Side-chain changes in a minibinder against putative neck protein, type 1

The target is putative neck protein, type 1.

Target sequence: MVEDNNNLPEAKEALETGLTDGIEKLHRLCLRRLVRNMSDGKDALGNPWEPLKASTIRAKGSDTPLIDDSRLITNINVASEMNRKTKTSVIGTNLDYAKHHEYGAPEAGIPRRPIFGPVARLADKKASEVLGEEIALKLDEAEV

Starting binder sequence: MKYSYWIFALDEDGKVKLVGSREIELDPDDEESAEKEVEEAVEEAKKKHPNSPIEVVIMKDLFN

Here is the predicted structure of the unmutated complex.
Amino acid sequence: MVEDNNNLPEAKEALETGLTDGIEKLHRLCLRRLVRNMSDGKDALGNPWEPLKASTIRAKGSDTPLIDDSRLITNINVASEMNRKTKTSVIGTNLDYAKHHEYGAPEAGIPRRPIFGPVARLADKKASEVLGEEIALKLDEAEV
Amino acid sequence: MKYSYWIFALDEDGKVKLVGSREIELDPDDEESAEKEVEEAVEEAKKKHPNSPIEVVIMKDLFN
């Protein structure tokens, strides 16, 4: 094998670029999974949400999901941020009622329908793979 | 809130290694302490790997 000119400045740039692309990829994966599972009535791990309580059905007049699901999805897409300079992903919402879904409100007949916790666990499972693959890709691109 | 970070180092052979990671569950009011923890973990990684580039990535979940 011919000794190549693999040097630390190119590898350092590949590390930085790979992590930046990797965290953005993880960010988008988590957002897509979150939105898909809210539409399907499941958490990010594929578990069905629990049915509404009878008192909540009486208040709503139906056993359908809460009326603001599309408002929540829209807010999540707007409030979530990916900062490439700091390599920081934020996935969230500023709508107060999201806590009622995340933890439930038994006194109001709202069952627990976790949205963010399961997505965070998915991110933890996938992070090493997604970040490592992007770094490896950038390192390969830097070698000729 | 959940505050996750991963610290990577480039070793002398040009290989990338995960040298630190942590998942912190905290109240949003305590975010400054998590940021300080990350800074300390990065500095410890730099001391442990003085000739290696060190990079950190962060993921936060926020609702409210």

Nothing here is measured at the bench: the structures and the effects on binding are all computed.

Q: What happens when the binder's glutamate 23 changes to glutamine and its leucine 62 to histidine?

A: The pair is predicted to be helpful, and this variant becomes the current lead. On the binder's second strand, Glu23 sits near the target's Asp124, which is also negative; neutral Gln23 rests against it instead. On the third strand, His62 keeps the backbone hydrogen bonds to target Ile91 and Thr93 but gives up leucine's contact with Val90. Relief of charge repulsion is a plausible cause, though the trial cannot separate the two changes.

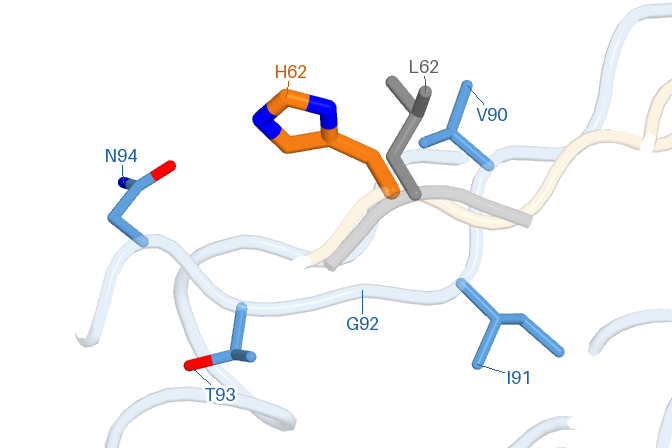
Leucine 62 to histidine, with the old side chain gray, the new one orange and target residues Val90 through Asn94 blue. In every panel, a dashed line is a polar contact in that particular model; only those that persist from model to model count as bonds in the text.

Q: What about phenylalanine 63 to aspartate and asparagine 64 to aspartate, in the binder's tail?

A: The modelled interaction gets weaker, so neither is kept. Phe63 nestles among the target's Lys99, Glu102, Tyr103 and Phe116, whereas Asp63 only grazes Thr93 and Lys99. Asp64 loses the asparagine's hydrogen bond to the backbone of target Asn94 and its contact with Asp96. Short acids probably suit this partly aromatic, partly acidic surface poorly.

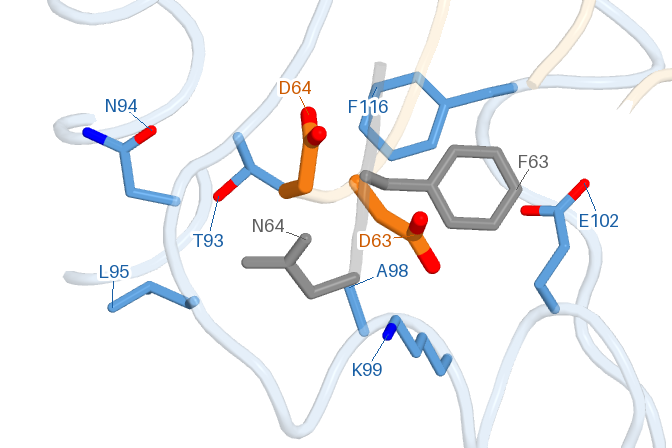
Phenylalanine 63 and asparagine 64 to aspartate, near target Asn94, Lys99, Glu102 and Phe116.

Q: How does the binder fare with tryptophan 6 to leucine and valine 57 to aspartate?

A: This is computed to be highly unfavorable, and the current lead stands. Trp6, on the first strand, touches target Ala127, while Val57, on the third, meets Leu19, Ile23 and Lys87. The variant cannot be placed reliably on the target. Pushing a charge against hydrophobic residues is a likely problem, but losing the large ring may matter too.

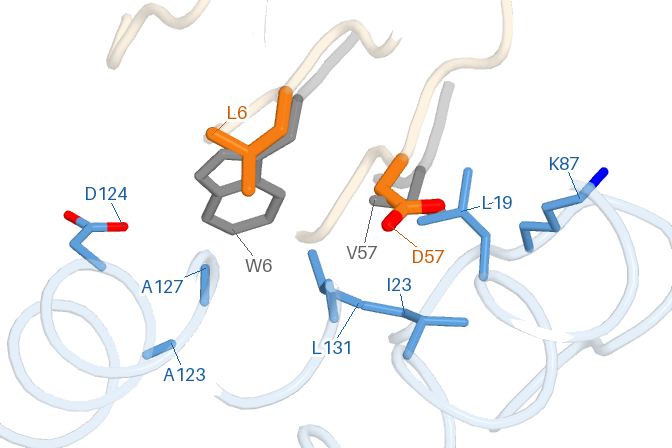
Tryptophan 6 to leucine and valine 57 to aspartate, laid onto the earlier pose beside target Leu19, Ile23, Ala127 and Leu131.

Q: What comes of changing phenylalanine 8 to arginine and proline 53 to glutamate?

A: The combination is predicted to be very harmful and is dropped. In the current lead, first-strand Phe8 lies against the target's Leu19 and Leu131, and Pro53, in a loop, against Leu8 and Lys12. No dependable arrangement emerges for the variant. Both changes bring charge to largely nonpolar contacts, and either could be responsible.

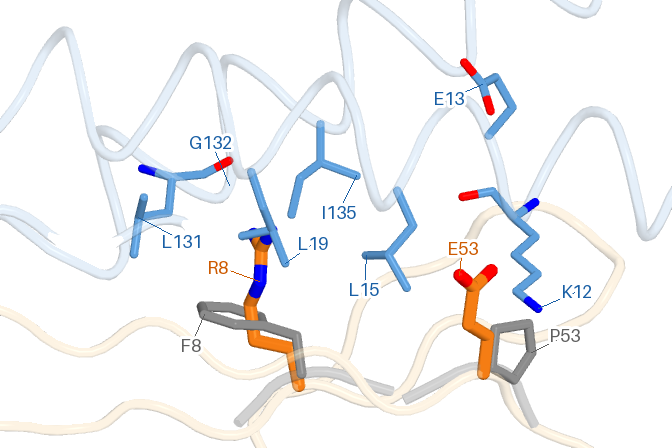
Phenylalanine 8 to arginine and proline 53 to glutamate, laid onto the earlier pose near target Lys12, Leu19 and Leu131.

Q: What does leucine 10 to histidine do on the binder's first strand?

A: The modelled interaction gets much weaker, and leucine stays. Leu10 touches Ala11 in a target helix; with histidine, the binder's position becomes uncertain. That modest contact does not explain so large an effect.

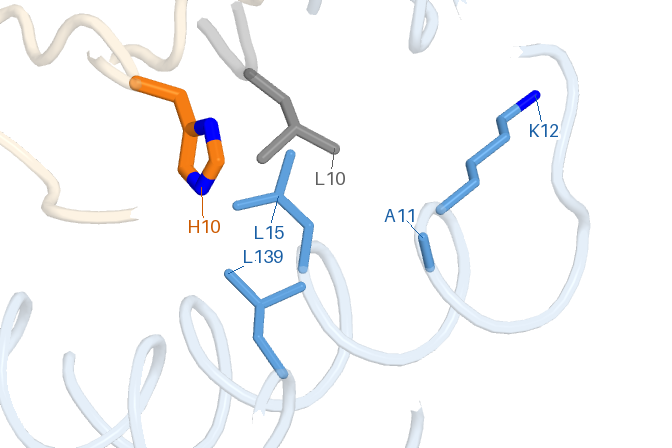
Leucine 10 to histidine, with target Ala11, Lys12, Leu15 and Leu139.

Q: How about isoleucine 58 to glutamine together with lysine 60 to methionine?

A: The pair is predicted to be harmless, but offers no gain and is not carried forward. Here the binder's third strand pairs with a target strand, through backbone hydrogen bonds to Lys87, Ser89 and Ile91, and these all persist. Gln58 adds a hydrogen bond to target Thr88, and Met60 leans on Val90, without evident net benefit.

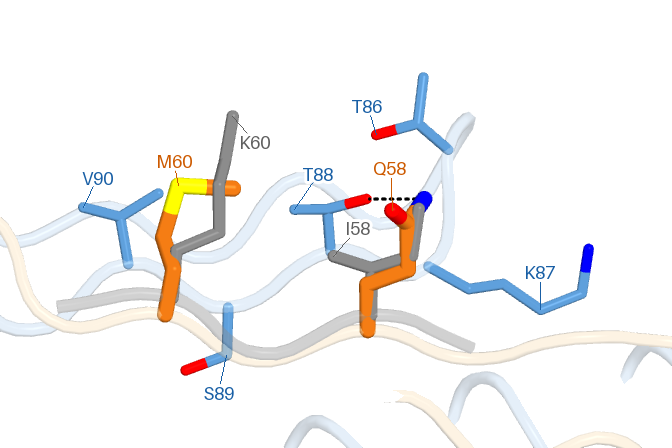
Isoleucine 58 to glutamine and lysine 60 to methionine, alongside target Thr86 through Val90.

Q: What follows from aspartate 61 to isoleucine, on the same binder strand?

A: The change is computed to be highly favorable and joins the current lead. Asp61 touches only the target's Phe116, while Ile61 reaches Phe116, Val119 and Ala120. This helical patch is hydrophobic, so isoleucine probably both fills it better and avoids the cost of stripping water from a charge. Elsewhere, binder Trp6 picks up target Leu26, and binder Leu10 picks up Leu15.

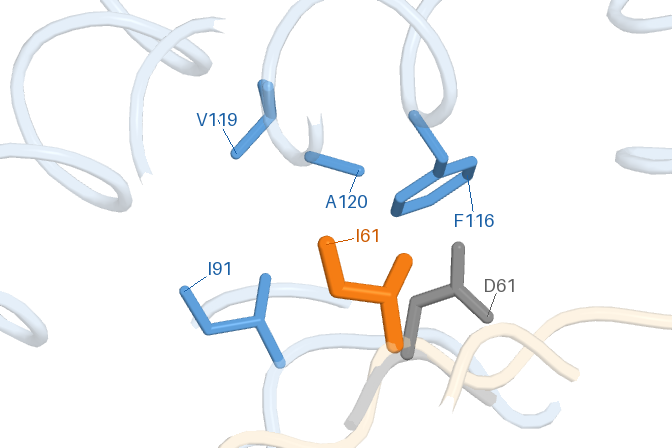
Aspartate 61 to isoleucine, with target Ile91, Phe116, Val119 and Ala120.

Q: What is the effect of isoleucine 58 to tyrosine?

A: The modelled interaction stays about the same, as does the current lead. Like isoleucine, Tyr58 rests on target Thr88 and bonds through its backbone to Lys87 and Ser89. The larger ring finds no additional partner.

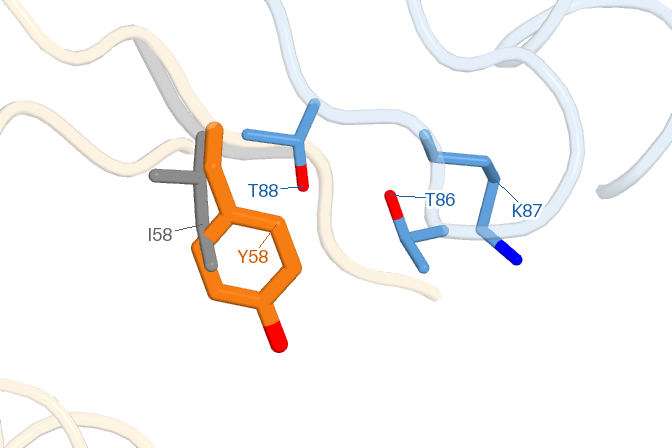
Isoleucine 58 to tyrosine, beside target Thr86, Lys87 and Thr88.

Q: And lysine 60 to glycine?

A: This is predicted to be harmful, so lysine is retained. The backbone bonds to target Ser89 and Ile91 survive, but glycine has no side chain to lie across Thr88 and Val90 as Lys60 does. Binder Leu10 also loses touch with target Leu15. The missing packing, along with glycine's flexibility in a strand, may account for the result.

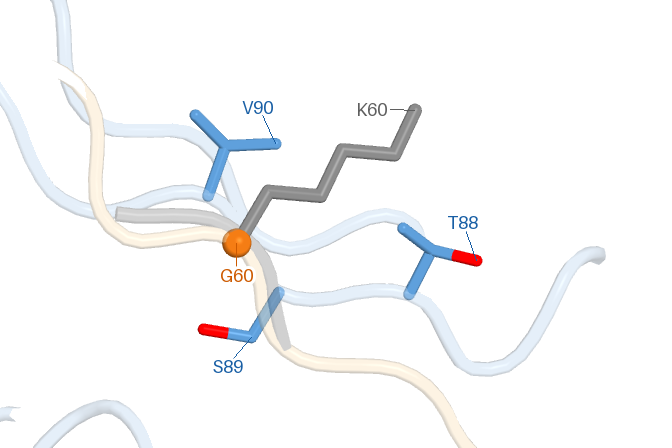
Lysine 60 to glycine, opposite target Thr88, Ser89 and Val90.

Q: How does asparagine 64 to isoleucine play out at the binder's tip?

A: It is computed to be unfavorable and is left behind. In the current lead, Asn64 hydrogen-bonds to the backbone of target Asn94, touches Asp96 and shares a backbone bond with Lys99. Ile64 merely brushes Thr93, Asn94 and Asp96. A branched, nonpolar side chain seems a poor match for this polar stretch.

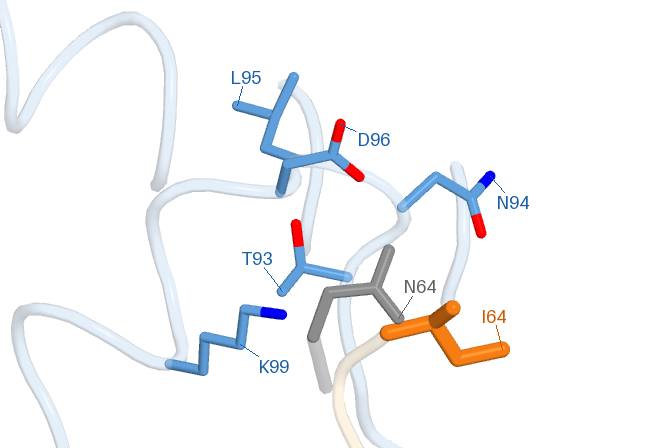
Asparagine 64 to isoleucine, near target Thr93, Asn94, Asp96 and Lys99.

Q: What happens with leucine 10 to lysine?

A: Lysine is predicted to be harmless, though the current lead keeps leucine. Leu10 now contacts the target's Ala11, Leu15 and Leu139, and Lys10 holds on to Ala11 and Leu139. Its flexible carbon chain may stand in for leucine in a way that histidine's rigid, polar ring cannot.

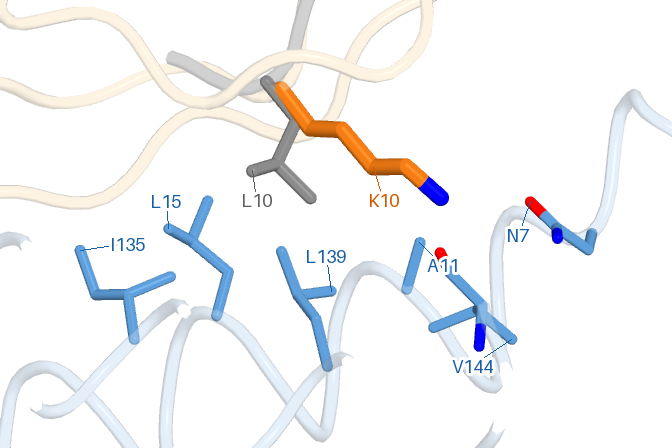
Leucine 10 to lysine, with target Ala11, Leu15, Ile135 and Leu139.

Q: What if isoleucine 61 changes to proline and phenylalanine 63 to aspartate?

A: The modelled interaction gets far weaker, and both are discarded. Pro61 leaves the target's Phe116, Val119 and Ala120 and only skims Val90 and Ile91. Asp63 has no lasting partner in place of the ring's contacts around target Tyr103 and Phe116. Between them, binder His62 gains contact with target Ala79 and Val90 but loses its backbone bond to Thr93. Proline may distort the strand, compounding the loss of two hydrophobic anchors.

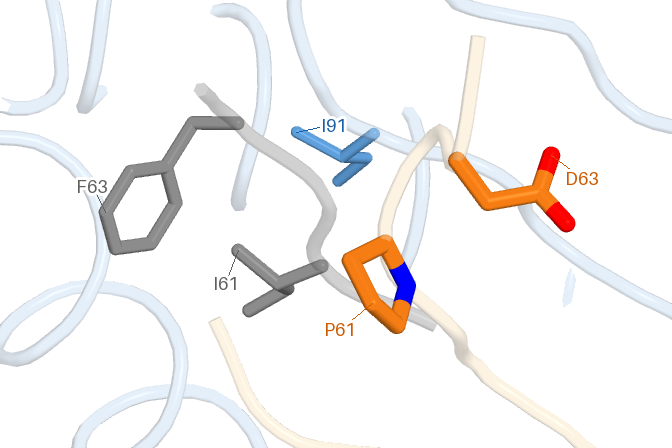
Isoleucine 61 to proline and phenylalanine 63 to aspartate near target Ile91, with the old binder laid onto the new pose.

Q: Where does asparagine 64 to histidine leave the design?

A: The change is computed to be neutral and is not adopted. His64 lacks asparagine's hydrogen bond to target Asn94, but lies against Asn94 and Asp96 and keeps the backbone bond with Lys99. A polar ring apparently keeps the tail seated better than isoleucine does.

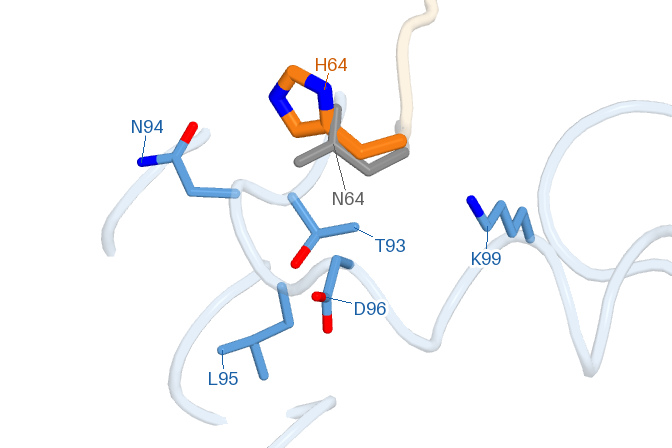
Asparagine 64 to histidine, beside target Asn94, Asp96 and Lys99.

Q: What about lysine 2 to phenylalanine, early in the binder's first strand?

A: The modelled interaction gets stronger, and Phe2 enters the current lead. Lys2 touches target Ala120, while the ring covers both Gly117 and Ala120. Such small residues leave a shallow spot on the helix that plausibly suits a flat side chain. The gain comes despite lost contacts elsewhere, including binder Leu10 with target Leu15 and binder Met59 with target Ala123.

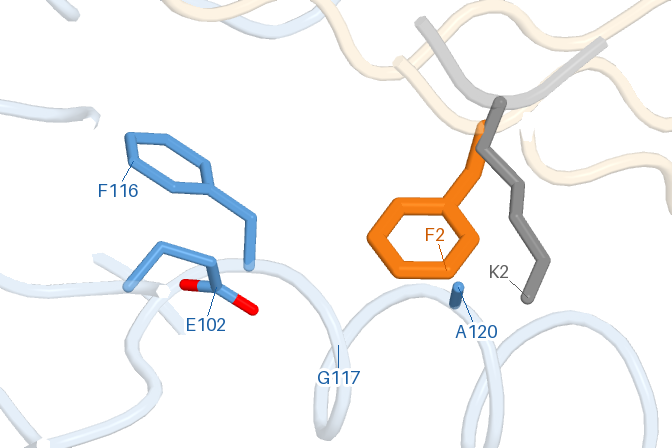
Lysine 2 to phenylalanine, with target Glu102, Phe116, Gly117 and Ala120.

Q: How does asparagine 64 to arginine compare?

A: It is predicted to be harmless, with no advantage, so asparagine remains. Arg64 trades the contacts with target Asn94 and Asp96 for backbone bonds to Ala98 and Lys99. The tail appears to have more than one way to settle when it ends in a polar residue.

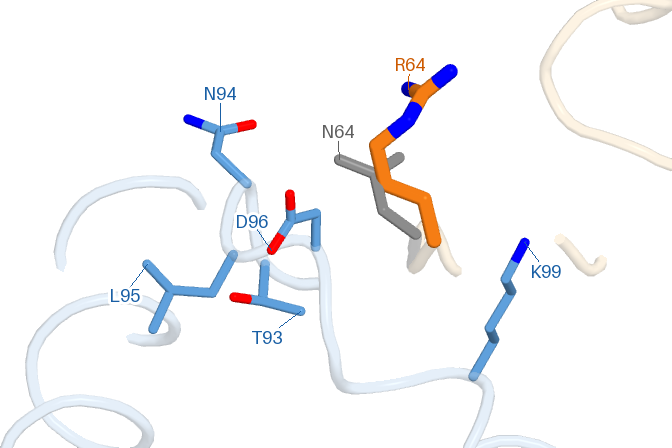
Asparagine 64 to arginine, near target Asn94, Asp96 and Lys99.

Q: What results from phenylalanine 2 to histidine with glutamate 55 to aspartate?

A: Together they are computed to be neutral, leaving the current lead in place. His2 covers target Gly117 and Ala120 just as phenylalanine does, consistent with a preference for a ring. On the third strand, the shorter Asp55 keeps the salt bridge to target Lys87 and the contacts with Leu15 and Leu19. It loses a salt bridge to Lys12 but also withdraws from negatively charged Glu16, effects that may offset each other.

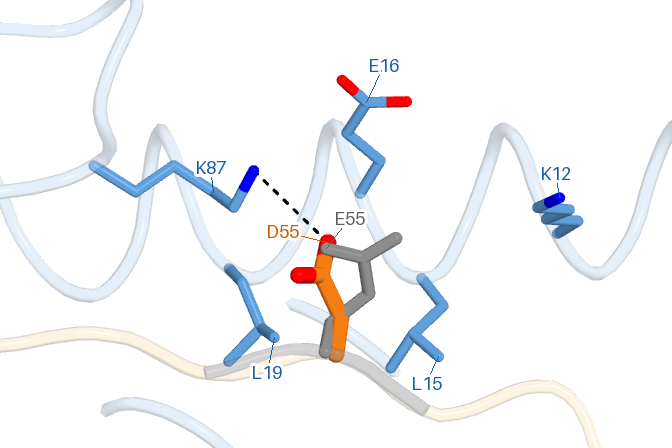
Glutamate 55 to aspartate, among target Lys12, Leu15, Glu16, Leu19 and Lys87.

Q: What does isoleucine 58 to serine do?

A: The modelled interaction is essentially unchanged, and isoleucine stays. Ser58 no longer rests on target Thr88, yet the backbone bonds to Lys87 and Ser89 hold, and binder Lys60 now touches Thr88. Position 58 seems to contribute mainly through its backbone.

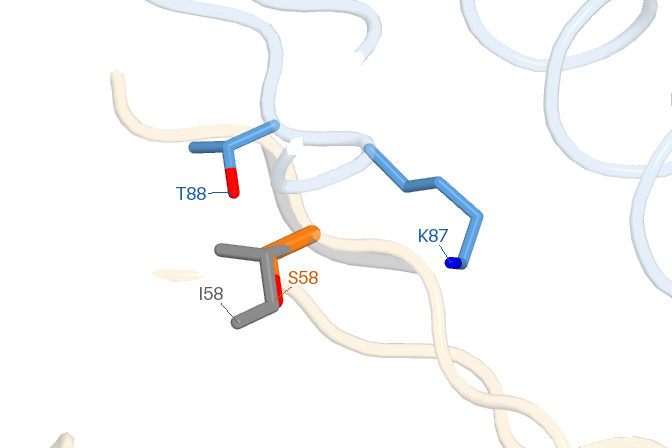
Isoleucine 58 to serine, opposite target Lys87 and Thr88.

Q: And isoleucine 58 to arginine?

A: Arginine is predicted to be harmless as well, without displacing the current lead. It keeps isoleucine's contact with target Thr88 and the backbone bonds to Lys87 and Ser89. Even a long, charged side chain appears to leave the strand pairing undisturbed.

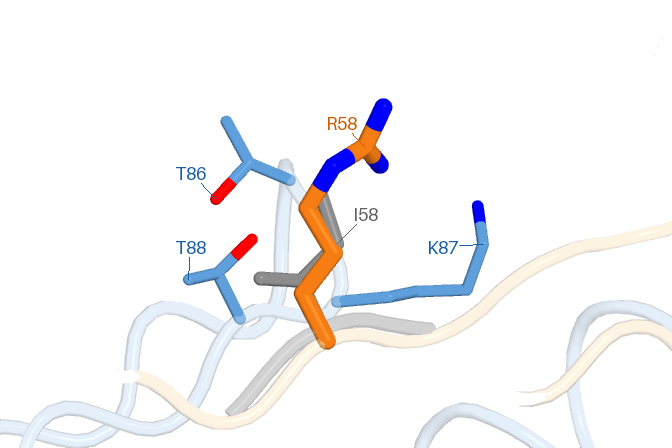
Isoleucine 58 to arginine, alongside target Thr86, Lys87 and Thr88.

Q: How does the design respond to valine 57 to methionine?

A: The change is computed to be unfavorable, so valine is kept. Both side chains meet the target's Leu19, Ile23, Lys87 and Leu131, so their own contacts do not explain the difference. Binder Met59 gains target Ala123 while binder Trp6 loses Leu131, hinting that the longer side chain disturbs the packing nearby.

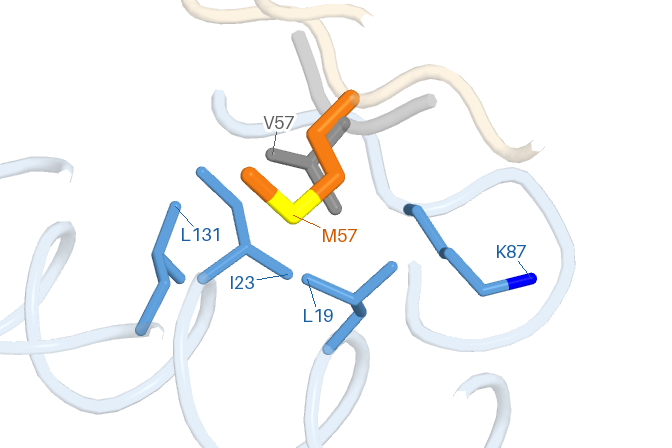
Valine 57 to methionine, with target Leu19, Ile23, Lys87 and Leu131.

The best design overall carries lysine 2 to phenylalanine, glutamate 23 to glutamine, aspartate 61 to isoleucine and leucine 62 to histidine. Its modelled interaction is far stronger than that of the starting binder, and its interface is predicted with confidence.

Final binder sequence: MFYSYWIFALDEDGKVKLVGSRQIELDPDDEESAEKEVEEAVEEAKKKHPNSPIEVVIMKIHFN

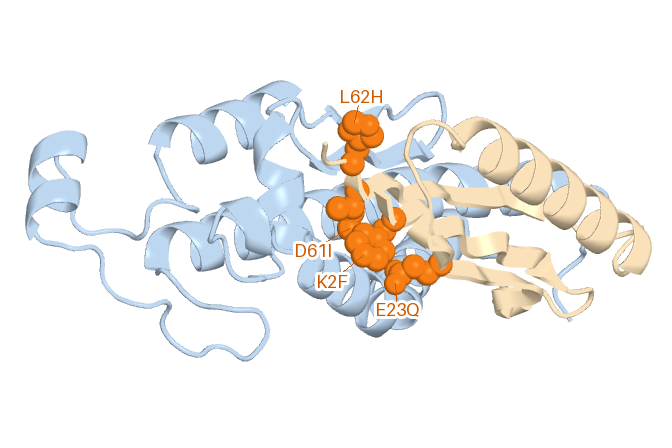
The whole final complex, with the target pale blue, the binder pale orange and the side chains that differ from the start as orange spheres.

The predictions favor a binder that pairs a strand with the target's Lys87 to Thr93, using the backbone of binder positions 58, 60 and 62. Position 58 accepts every side chain tried. Position 60 does well with a long one, lysine or methionine, and worse with glycine.

Around that pairing, they favor hydrophobic side chains against the target's helices. The clearest case is binder Ile61 on target Phe116, Val119 and Ala120, followed by a flat ring at binder position 2 over target Gly117 and Ala120. Within the binder, compact valine is preferred to methionine at 57, and position 10 takes leucine or lysine but not histidine. Its Trp6, Phe8 and Phe63 also look worth keeping, although each is changed only alongside another residue.

At the edges, the predictions favor a polar residue over isoleucine at binder position 64, accept either acid at 55 near target Lys87, and may prefer a neutral residue at 23 near target Asp124. They argue against putting charges into the central hydrophobic contacts, and against glycine, and probably proline, in the pairing strand.